# Nanobody mutants against a bacterial phosphohydrolase

A lysine on a loop stands out at the edge of this site on a bacterial phosphohydrolase, its long, charged side chain bordering a largely nonpolar helical surface. The binder is a nanobody of 113 residues.

Target sequence: MGDSLTGLIVATTLVLPSKKLIDVDSPMVLRRFGERSFAKGTRRENIQMCQEKIGLSLEEFVRISLESMQKISNDLGL

Starting nanobody: DVQLQASGGGSVQAGGSLRLSCVASQNIRSFLLMGWYRQVPGSQRERVALIHEDLTSYAGSVEGRFTISRDNAKNSIYLQMNNLKPEDSAVYYCRAIGSGFYWGQGTQVTVSS

Folding the sequences together gives this model.
């Protein structure tokens, strides 16, 4: 259910000059979410379905997910 | 049960090229990340290249010389290694991240002066 957002966060990381997950923030991810041409393999409707089921705003869902991924950035290799 | 089979290693003189292949036992579109790592005896495995969809990342020491790519139809990723240097000598491992963390068996690359 959250796999689509993790994919968007990875794509957002890899377009940065640094390509480091620690350098990604929530506004970057939210901007990329709104860009329909970015990461076309990411199913944005799946992100919205998960967000609606959790009962969080999109901003809160992105923030929590990004923080969780940043905690394991070394395991991800990002 | 994910299986990753790496191949294409060998011995080459400095300045030469090699192409590594890694075939997965399942659909590689299901992975979050795939990549190549390498290990010199006595050291930890180091990241060489990562791929997600069409996006890539490289260690600074190989940027401009190595290219990671993928072929969804063949369930494979590749590492094209050009202008090889003796410091590139290592065992190269394919890696996939999805429902878990998976490693291939490794393939030896040896670059001589």
């Amino acid at each position: 259910m959250g796999d689509s957002l993790t994919g968007l966060i990875v794509a957002t990381t890899l377009v940065l000059p640094s390509k480091k997950l620690i350098d990604v923030d929530s506004p970057m991810v939210l901007r990329r979410f709104g860009e329909r041409s970015f990461a076309k393999g990411t199913r944005r409707e799946n992100i919205q379905m998960c967000q609606e089921k959790i009962g969080l705003s999109l901003e809160e869902f992105v923030r929590i997910s990004l923080e969780s991924m940043q905690k394991i950035s070394n395991d991800l290799g990002l | 049960d994910v299986q990753l089979q790496a191949s294409g290693g060998g011995s080459v003189q400095a300045g030469g090229s090699l192409r590594l292949s890694c075939v997965a036992s399942q659909n590689i579109r299901s992975f979050l990340l795939m990549g190549w790592y390498r290990q010199v005896p006595g050291s930890q495995r180091e990241r060489v290249a990562l791929i997600h969809e069409d996006l890539t990342s490289y260690a600074g020491s190989v940027e401009g010389r190595f290219t990671i790519s993928r072929d969804n139809a063949k369930n494979s990723i590749y590492l094209q290694m050009n202008n090889l240097k003796p410091e590139d000598s290592a065992v190269y491992y394919c890696r996939a991240i999805g429902s878990g963390f998976y490693w291939g068996q490794g393939t030896q690359v040896t670059v001589s002066s």

Numbering runs sequentially along each chain. All structures and binding outcomes here come from computed models of the complex, and none is measured.

In the starting model, the binder's CDR1 and CDR2 cover a target helix from Thr6 to Val15, and CDR2 reaches the loop lysine, Lys19. CDR3 and framework Arg47 meet the target's C-terminal stretch, Asp75 to Gly77. Mutations are always in the binder, and each mutant is built on and compared with the best design so far.

## 1. Positions 55, 57 and 101

Leu55 to Lys, Ser57 to Thr and Phe101 to Tyr together cause a large predicted loss. The original residues touch the target's Ala11, Leu14 and Val15 (position 55), Lys19 (57) and Asp75 (101). The mutant cannot be placed reliably. Charge on a nonpolar patch is a plausible cause, but it is not isolated.

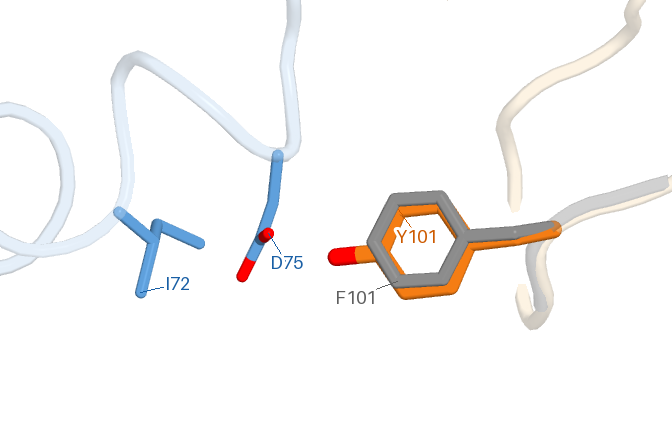
Phe101 to Tyr, overlaid on the earlier pose near target Ile72 and Asp75, with the old side chain gray, the new one orange and target residues blue. In every panel, a dashed line is a polar contact in that particular model; the discussion ignores those that don't recur across predictions.

## 2. Positions 33, 50 and 55

With Leu33 to Arg, Leu50 to Gly and Leu55 to Ile, predicted binding is much weaker. No dependable pose emerges. Leu33 normally rests on the target's Val10 and Leu78, unpromising neighbours for arginine, while Leu50 only grazes the C-terminal stretch. Any of the three mutations could contribute.

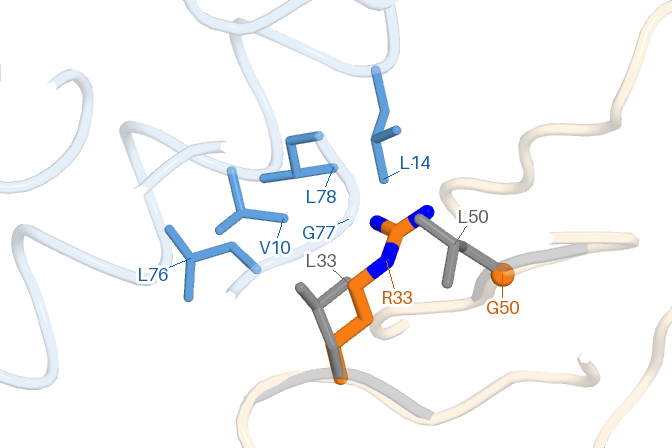
Leu33 to Arg and Leu50 to Gly, overlaid on the earlier pose near target Val10, Leu14 and Leu76 to Leu78.

## 3. Position 55

Leu55 to Phe brings a large predicted loss, and the binding mode becomes uncertain. Both side chains are hydrophobic, so the spot against the target's Ala11, Leu14 and Val15 probably selects for shape as well.

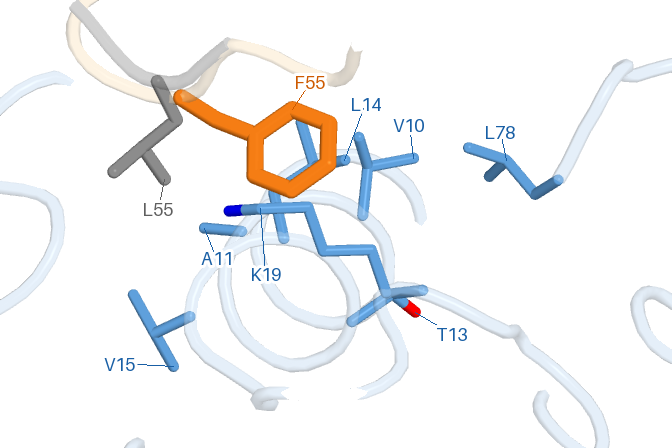
Leu55 to Phe, overlaid on the earlier pose near target Ala11, Leu14 and Val15.

## 4. Position 33

Leu33 to Ile gives a predicted gain and is carried forward. This CDR1 residue keeps its contacts with the target's Val10 and Leu78 and adds Leu76. Branching nearer the backbone appears to suit that nonpolar cluster in this design.

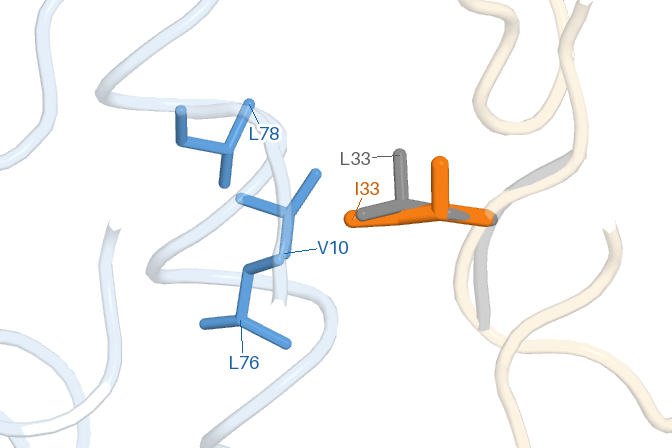
Leu33 to Ile with target Val10, Leu76 and Leu78.

## 5. Positions 32, 50 and 56

Combining Leu32 to His, Leu50 to Asn and Thr56 to Trp makes predicted binding stronger, and all three are kept. His32 stays on the target's Thr6 and trades Val10 for Asp3, a more polar partner. Asn50 turns simple contact with target Gly77 into a hydrogen bond to its backbone. Trp56 preserves the main-chain bond to target Lys19.

Elsewhere, binder Ser57 gains contact with Lys19 and Phe101 with Leu76, while Ile33 loses Leu76 and His52 loses its bond to target Gly7. The gain belongs to the set as a whole.

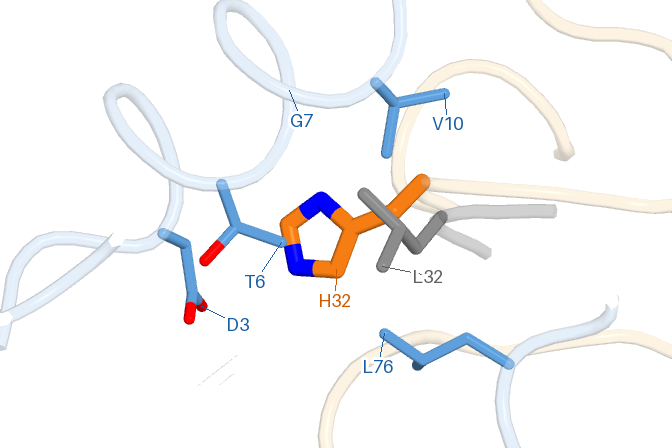
Leu32 to His with target Asp3, Thr6, Gly7 and Val10.

## 6. Positions 55, 57 and 101

A large predicted loss follows Leu55 to Phe, Ser57 to Gln and Phe101 to Tyr. Without a trustworthy pose, the former contacts with the target's helix, Lys19, Asp75 and Leu76 cannot be traced. Phe55 is already damaging alone, so little is learned about the other two.

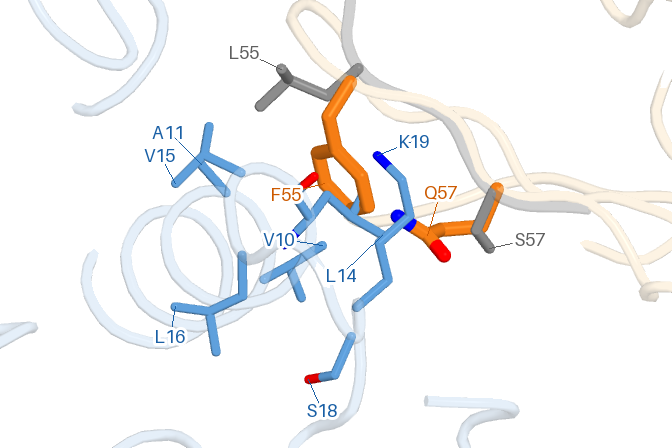
Leu55 to Phe and Ser57 to Gln, overlaid on the earlier pose near target Ala11, Leu14, Val15 and Lys19.

## 7. Position 101

Phe101 to Leu weakens predicted binding. The CDR3 ring lies against the target's Asp75 and Leu76, whereas leucine only brushes Asp75, suggesting that the broader side chain is useful. Binder Arg95 gains a bond to the Leu76 backbone, but His52 loses contact with target Gly7.

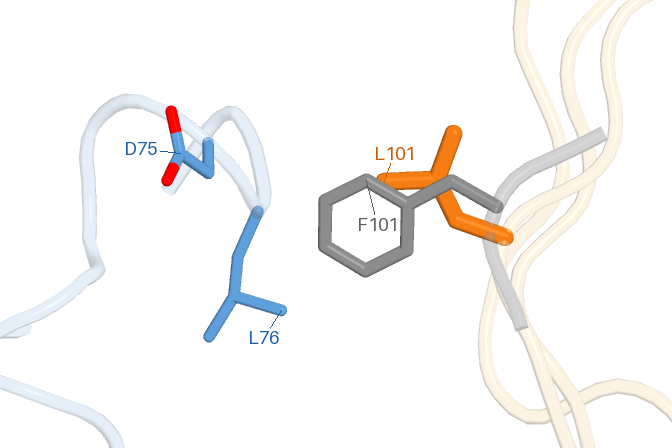
Phe101 to Leu with target Asp75 and Leu76.

## 8. Positions 33, 57 and 97

Predicted binding is far weaker with Ile33 to Val, Ser57 to Glu and Ile97 to Glu. The model settles on no reliable arrangement. Valine shortens the side chain facing the target's Val10 and Leu78, and Glu97 puts a charge where isoleucine meets target Leu76. Either might outweigh any attraction between Glu57 and target Lys19.

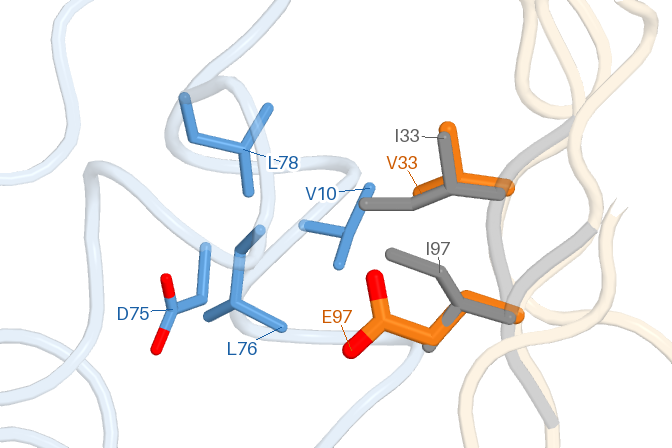
Ile97 to Glu and Ile33 to Val, overlaid on the earlier pose near target Val10, Asp75, Leu76 and Leu78.

## 9. Position 95

Arg95 to Lys leaves predicted binding about the same, and arginine is retained. Both form a hydrogen bond to the backbone of target Asp75, so either long, positively charged donor seems adequate at this CDR3 position.

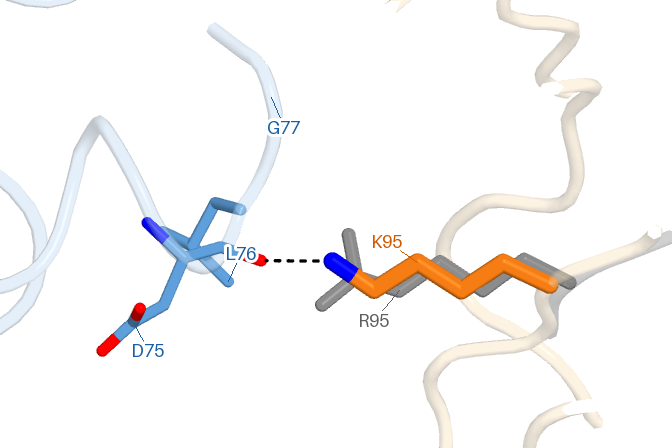
Arg95 to Lys with target Asp75, Leu76 and Gly77.

## 10. Position 95

Arg95 to His produces a large predicted loss, with no credible pose. Histidine is shorter than arginine or lysine and mostly uncharged, so it may be unable to sustain the bond to the target's Asp75 backbone.

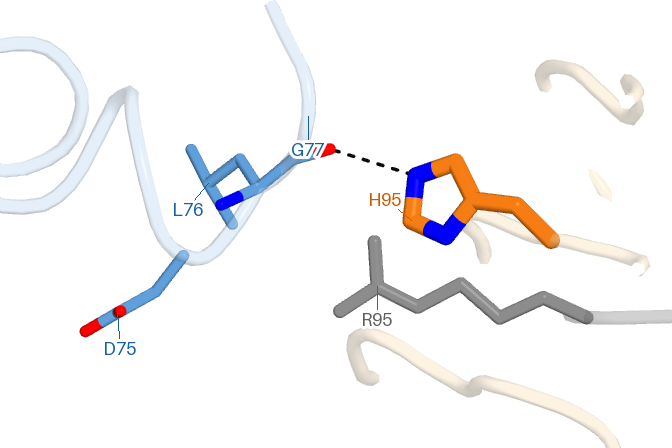
Arg95 to His with target Asp75, Leu76 and Gly77.

## 11. Positions 33, 55 and 56

Ile33 to Leu, Leu55 to Gly and Trp56 to Thr make predicted binding much weaker. The placement is uncertain. Leu33 and Thr56 both occur in the starting design, so suspicion falls on Gly55, which has no side chain to cover the target's Ala11, Leu14 and Val15, though this is unproven.

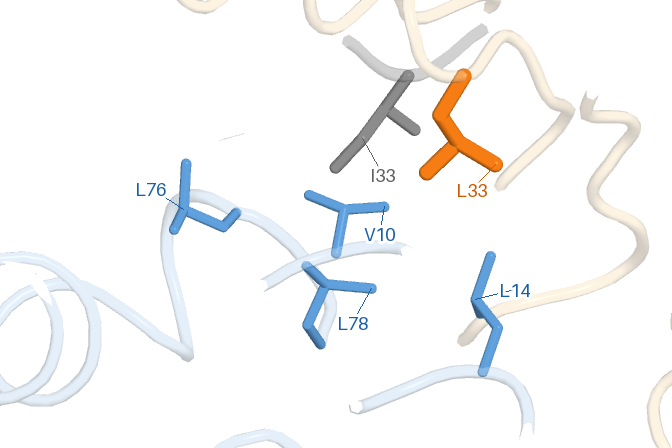
Ile33 to Leu with target Val10, Leu14, Leu76 and Leu78.

## 12. Position 57

Ser57 to Asn yields a predicted gain and joins the best design so far. Serine touches only the target's Lys19. Asparagine also reaches Leu14 and forms a hydrogen bond to the Gly77 backbone, a bridge between separate parts of the target that probably explains the gain. Binder Arg95 adds a bond to the Leu76 backbone, while Phe101 loses contact with that residue.

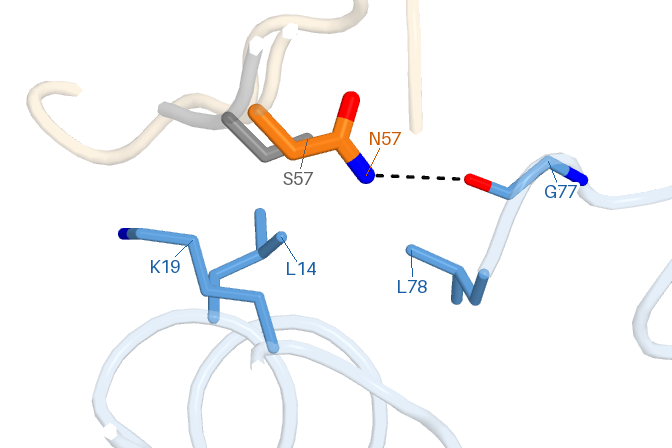
Ser57 to Asn with target Leu14, Lys19, Gly77 and Leu78.

## 13. Position 55

For Leu55 to Asp, the predicted loss is large. No convincing complex forms, as might be expected when a short, charged side chain replaces leucine against the target's nonpolar Ala11, Leu14 and Val15.

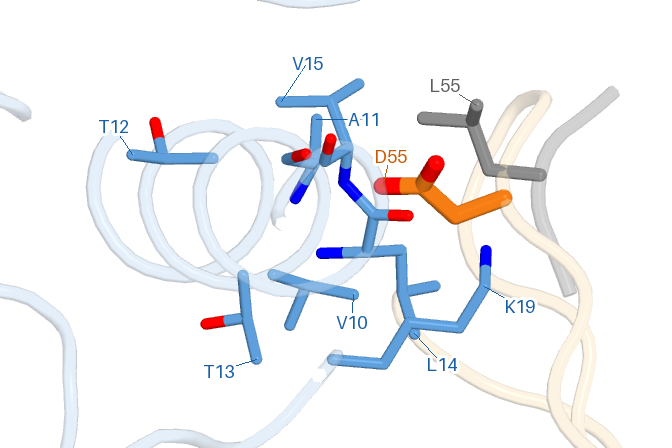
Leu55 to Asp, overlaid on the earlier pose near target Ala11, Leu14 and Val15.

## 14. Position 31

Phe31 to Leu makes no appreciable difference to predicted binding and is not adopted here. Neither side chain touches the target consistently. Binder His52 regains its bond to the target's Gly7 backbone, while Leu55 loses contact with Val15.

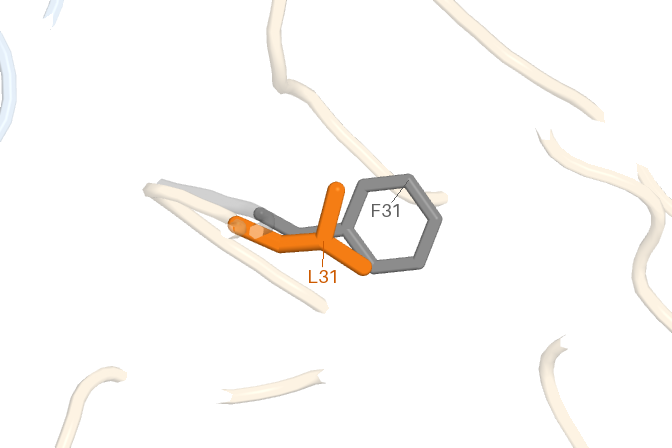
Phe31 to Leu, with no target residue close enough to be drawn.

## 15. Positions 57, 97 and 99

Asn57 to Asp, Ile97 to Val and Ser99 to Thr add up to a large predicted loss. Asp57 keeps the target's Lys19 but loses Leu14 and the Gly77 bond, consistent with a carboxylate being unable to donate a hydrogen bond. The shorter Val97 scarcely reaches target Leu76, and position 99 has no lasting contact either way. Binder Phe101 regains Leu76 and His52 loses Gly7. Both 57 and 97 may contribute.

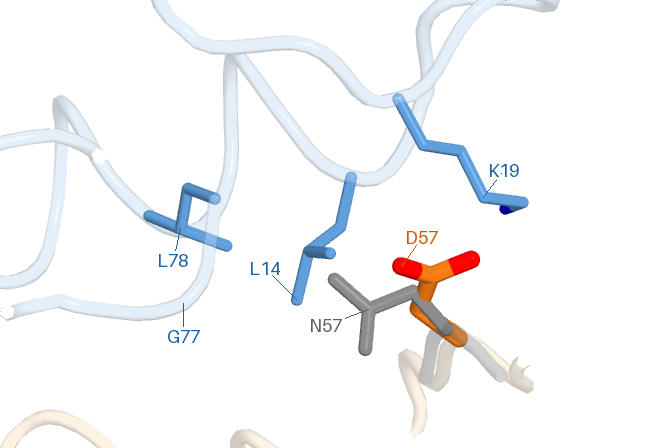
Asn57 to Asp with target Leu14, Lys19, Gly77 and Leu78.

## 16. Positions 33, 55 and 101

Predicted binding falls sharply with Ile33 to Leu, Leu55 to Tyr and Phe101 to Gly. The binder shifts on the target. Tyr55 leaves Ala11 and Val15, lying against Leu14, Lys19 and Leu78 and bonding to the Gly77 backbone. Leu33 keeps only Val10, and Gly101 leaves Asp75 for a main-chain bond to Asp3. Binder His32 moves from Asp3 and Thr6 to Gly7, Ala11 and Ala39. The new contacts apparently do not compensate for the old.

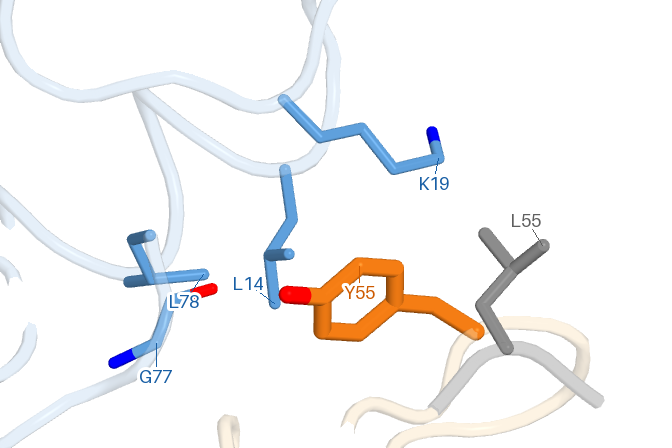
Leu55 to Tyr, with the old binder overlaid on the new pose near target Leu14, Lys19, Gly77 and Leu78.

## 17. Position 56

Trp56 to Phe results in a large predicted loss and an unresolved pose. Tryptophan lies against the target's Lys19 and bonds to it through the main chain. Threonine makes that same bond in earlier designs, so the contacts do not readily explain why phenylalanine fares so poorly.

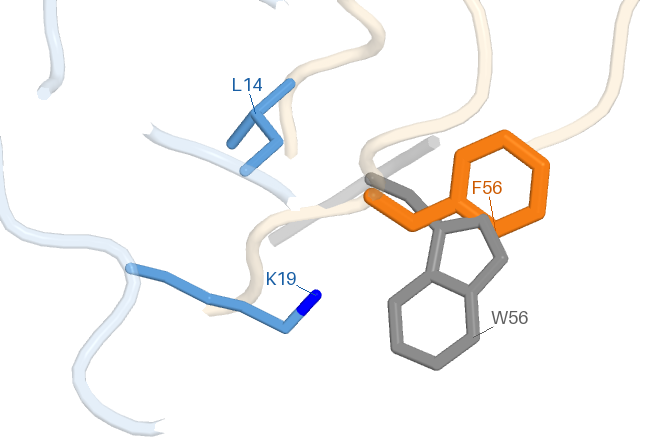
Trp56 to Phe, overlaid on the earlier pose near target Leu14 and Lys19.

## 18. Positions 32, 56 and 57

His32 to Leu, Trp56 to Thr and Asn57 to Asp leave predicted binding far weaker. No pose is well supported. By this stage His32 bonds to the target's Asp3 backbone, Trp56 covers Lys19 and Asn57 bonds to Gly77. The mutant removes all three side chains at once, so their shares cannot be separated.

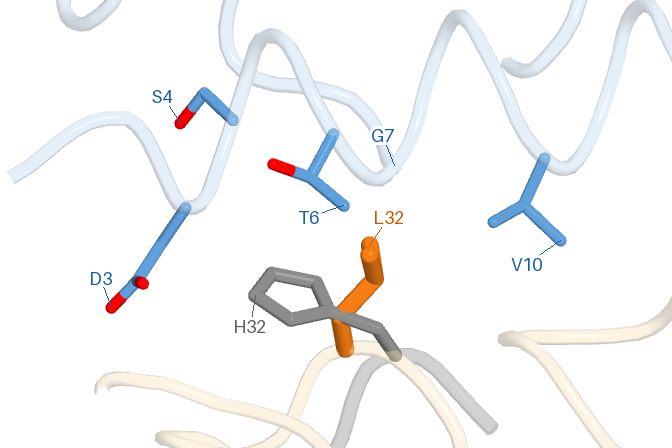
His32 to Leu with target Asp3, Ser4, Thr6, Gly7 and Val10.

## 19. Positions 29, 31 and 33

With Arg29 to Glu, Phe31 to Leu and Ile33 to Leu, predicted binding is stronger, and the three are kept. Positions 29 and 31 have no persistent target contact before or after, and Leu33 holds the target's Leu78 but gives up Val10. Binder His32 takes over contact with target Gly7 from His52, Glu53 reaches Ala39, and Phe101 regains Leu76. A small adjustment of the loops may be responsible, since the mutated residues' own contacts do not explain the gain.

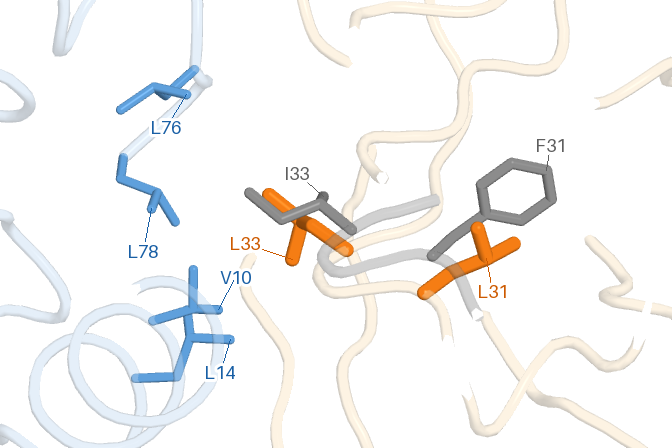
Ile33 to Leu and Phe31 to Leu with target Val10, Leu14, Leu76 and Leu78.

## The best design

Mutant 19 is the best overall, with a confidently modelled interface and much stronger predicted binding than the start. It differs from the start by Arg29 to Glu, Phe31 to Leu, Leu32 to His, Leu50 to Asn, Thr56 to Trp and Ser57 to Asn.

Final sequence: DVQLQASGGGSVQAGGSLRLSCVASQNIESLHLMGWYRQVPGSQRERVANIHEDLWNYAGSVEGRFTISRDNAKNSIYLQMNNLKPEDSAVYYCRAIGSGFYWGQGTQVTVSS

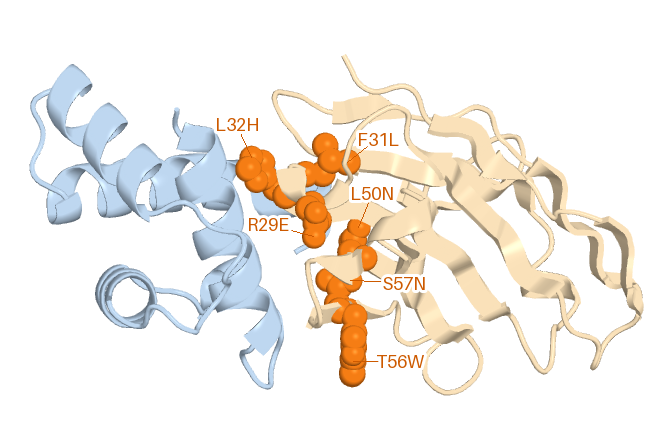
The final complex, with the target pale blue, the binder pale orange and side chains that differ from the start as orange spheres.

## What this target wants

The predictions favor nonpolar packing surrounded by hydrogen bonds to the target's backbone. For packing, they favor binder Leu55 on target Ala11 and Leu14, leucine or isoleucine at 33 near Leu78, Ile97 on Leu76, and Phe101 on Asp75 and Leu76. Binder His52 covers target Val10 and Ala11, and Trp56 lies along Lys19.

For hydrogen bonds, they favor neutral amides at binder positions 50 and 57 facing target Gly77, and a long basic side chain at 95 facing Asp75. Binder His32 and Glu53 add bonds to the backbones of target Asp3 and Gly41. The support for His32, Asn50 and Ile97 comes only from combined mutations, and His52 and Glu53 are never varied.

The predictions argue most consistently against replacing Leu55, since every mutant that does so shows a large loss. They also disfavor His95, Phe56 and Leu101 and, less certainly, acidic residues at 57 or 97.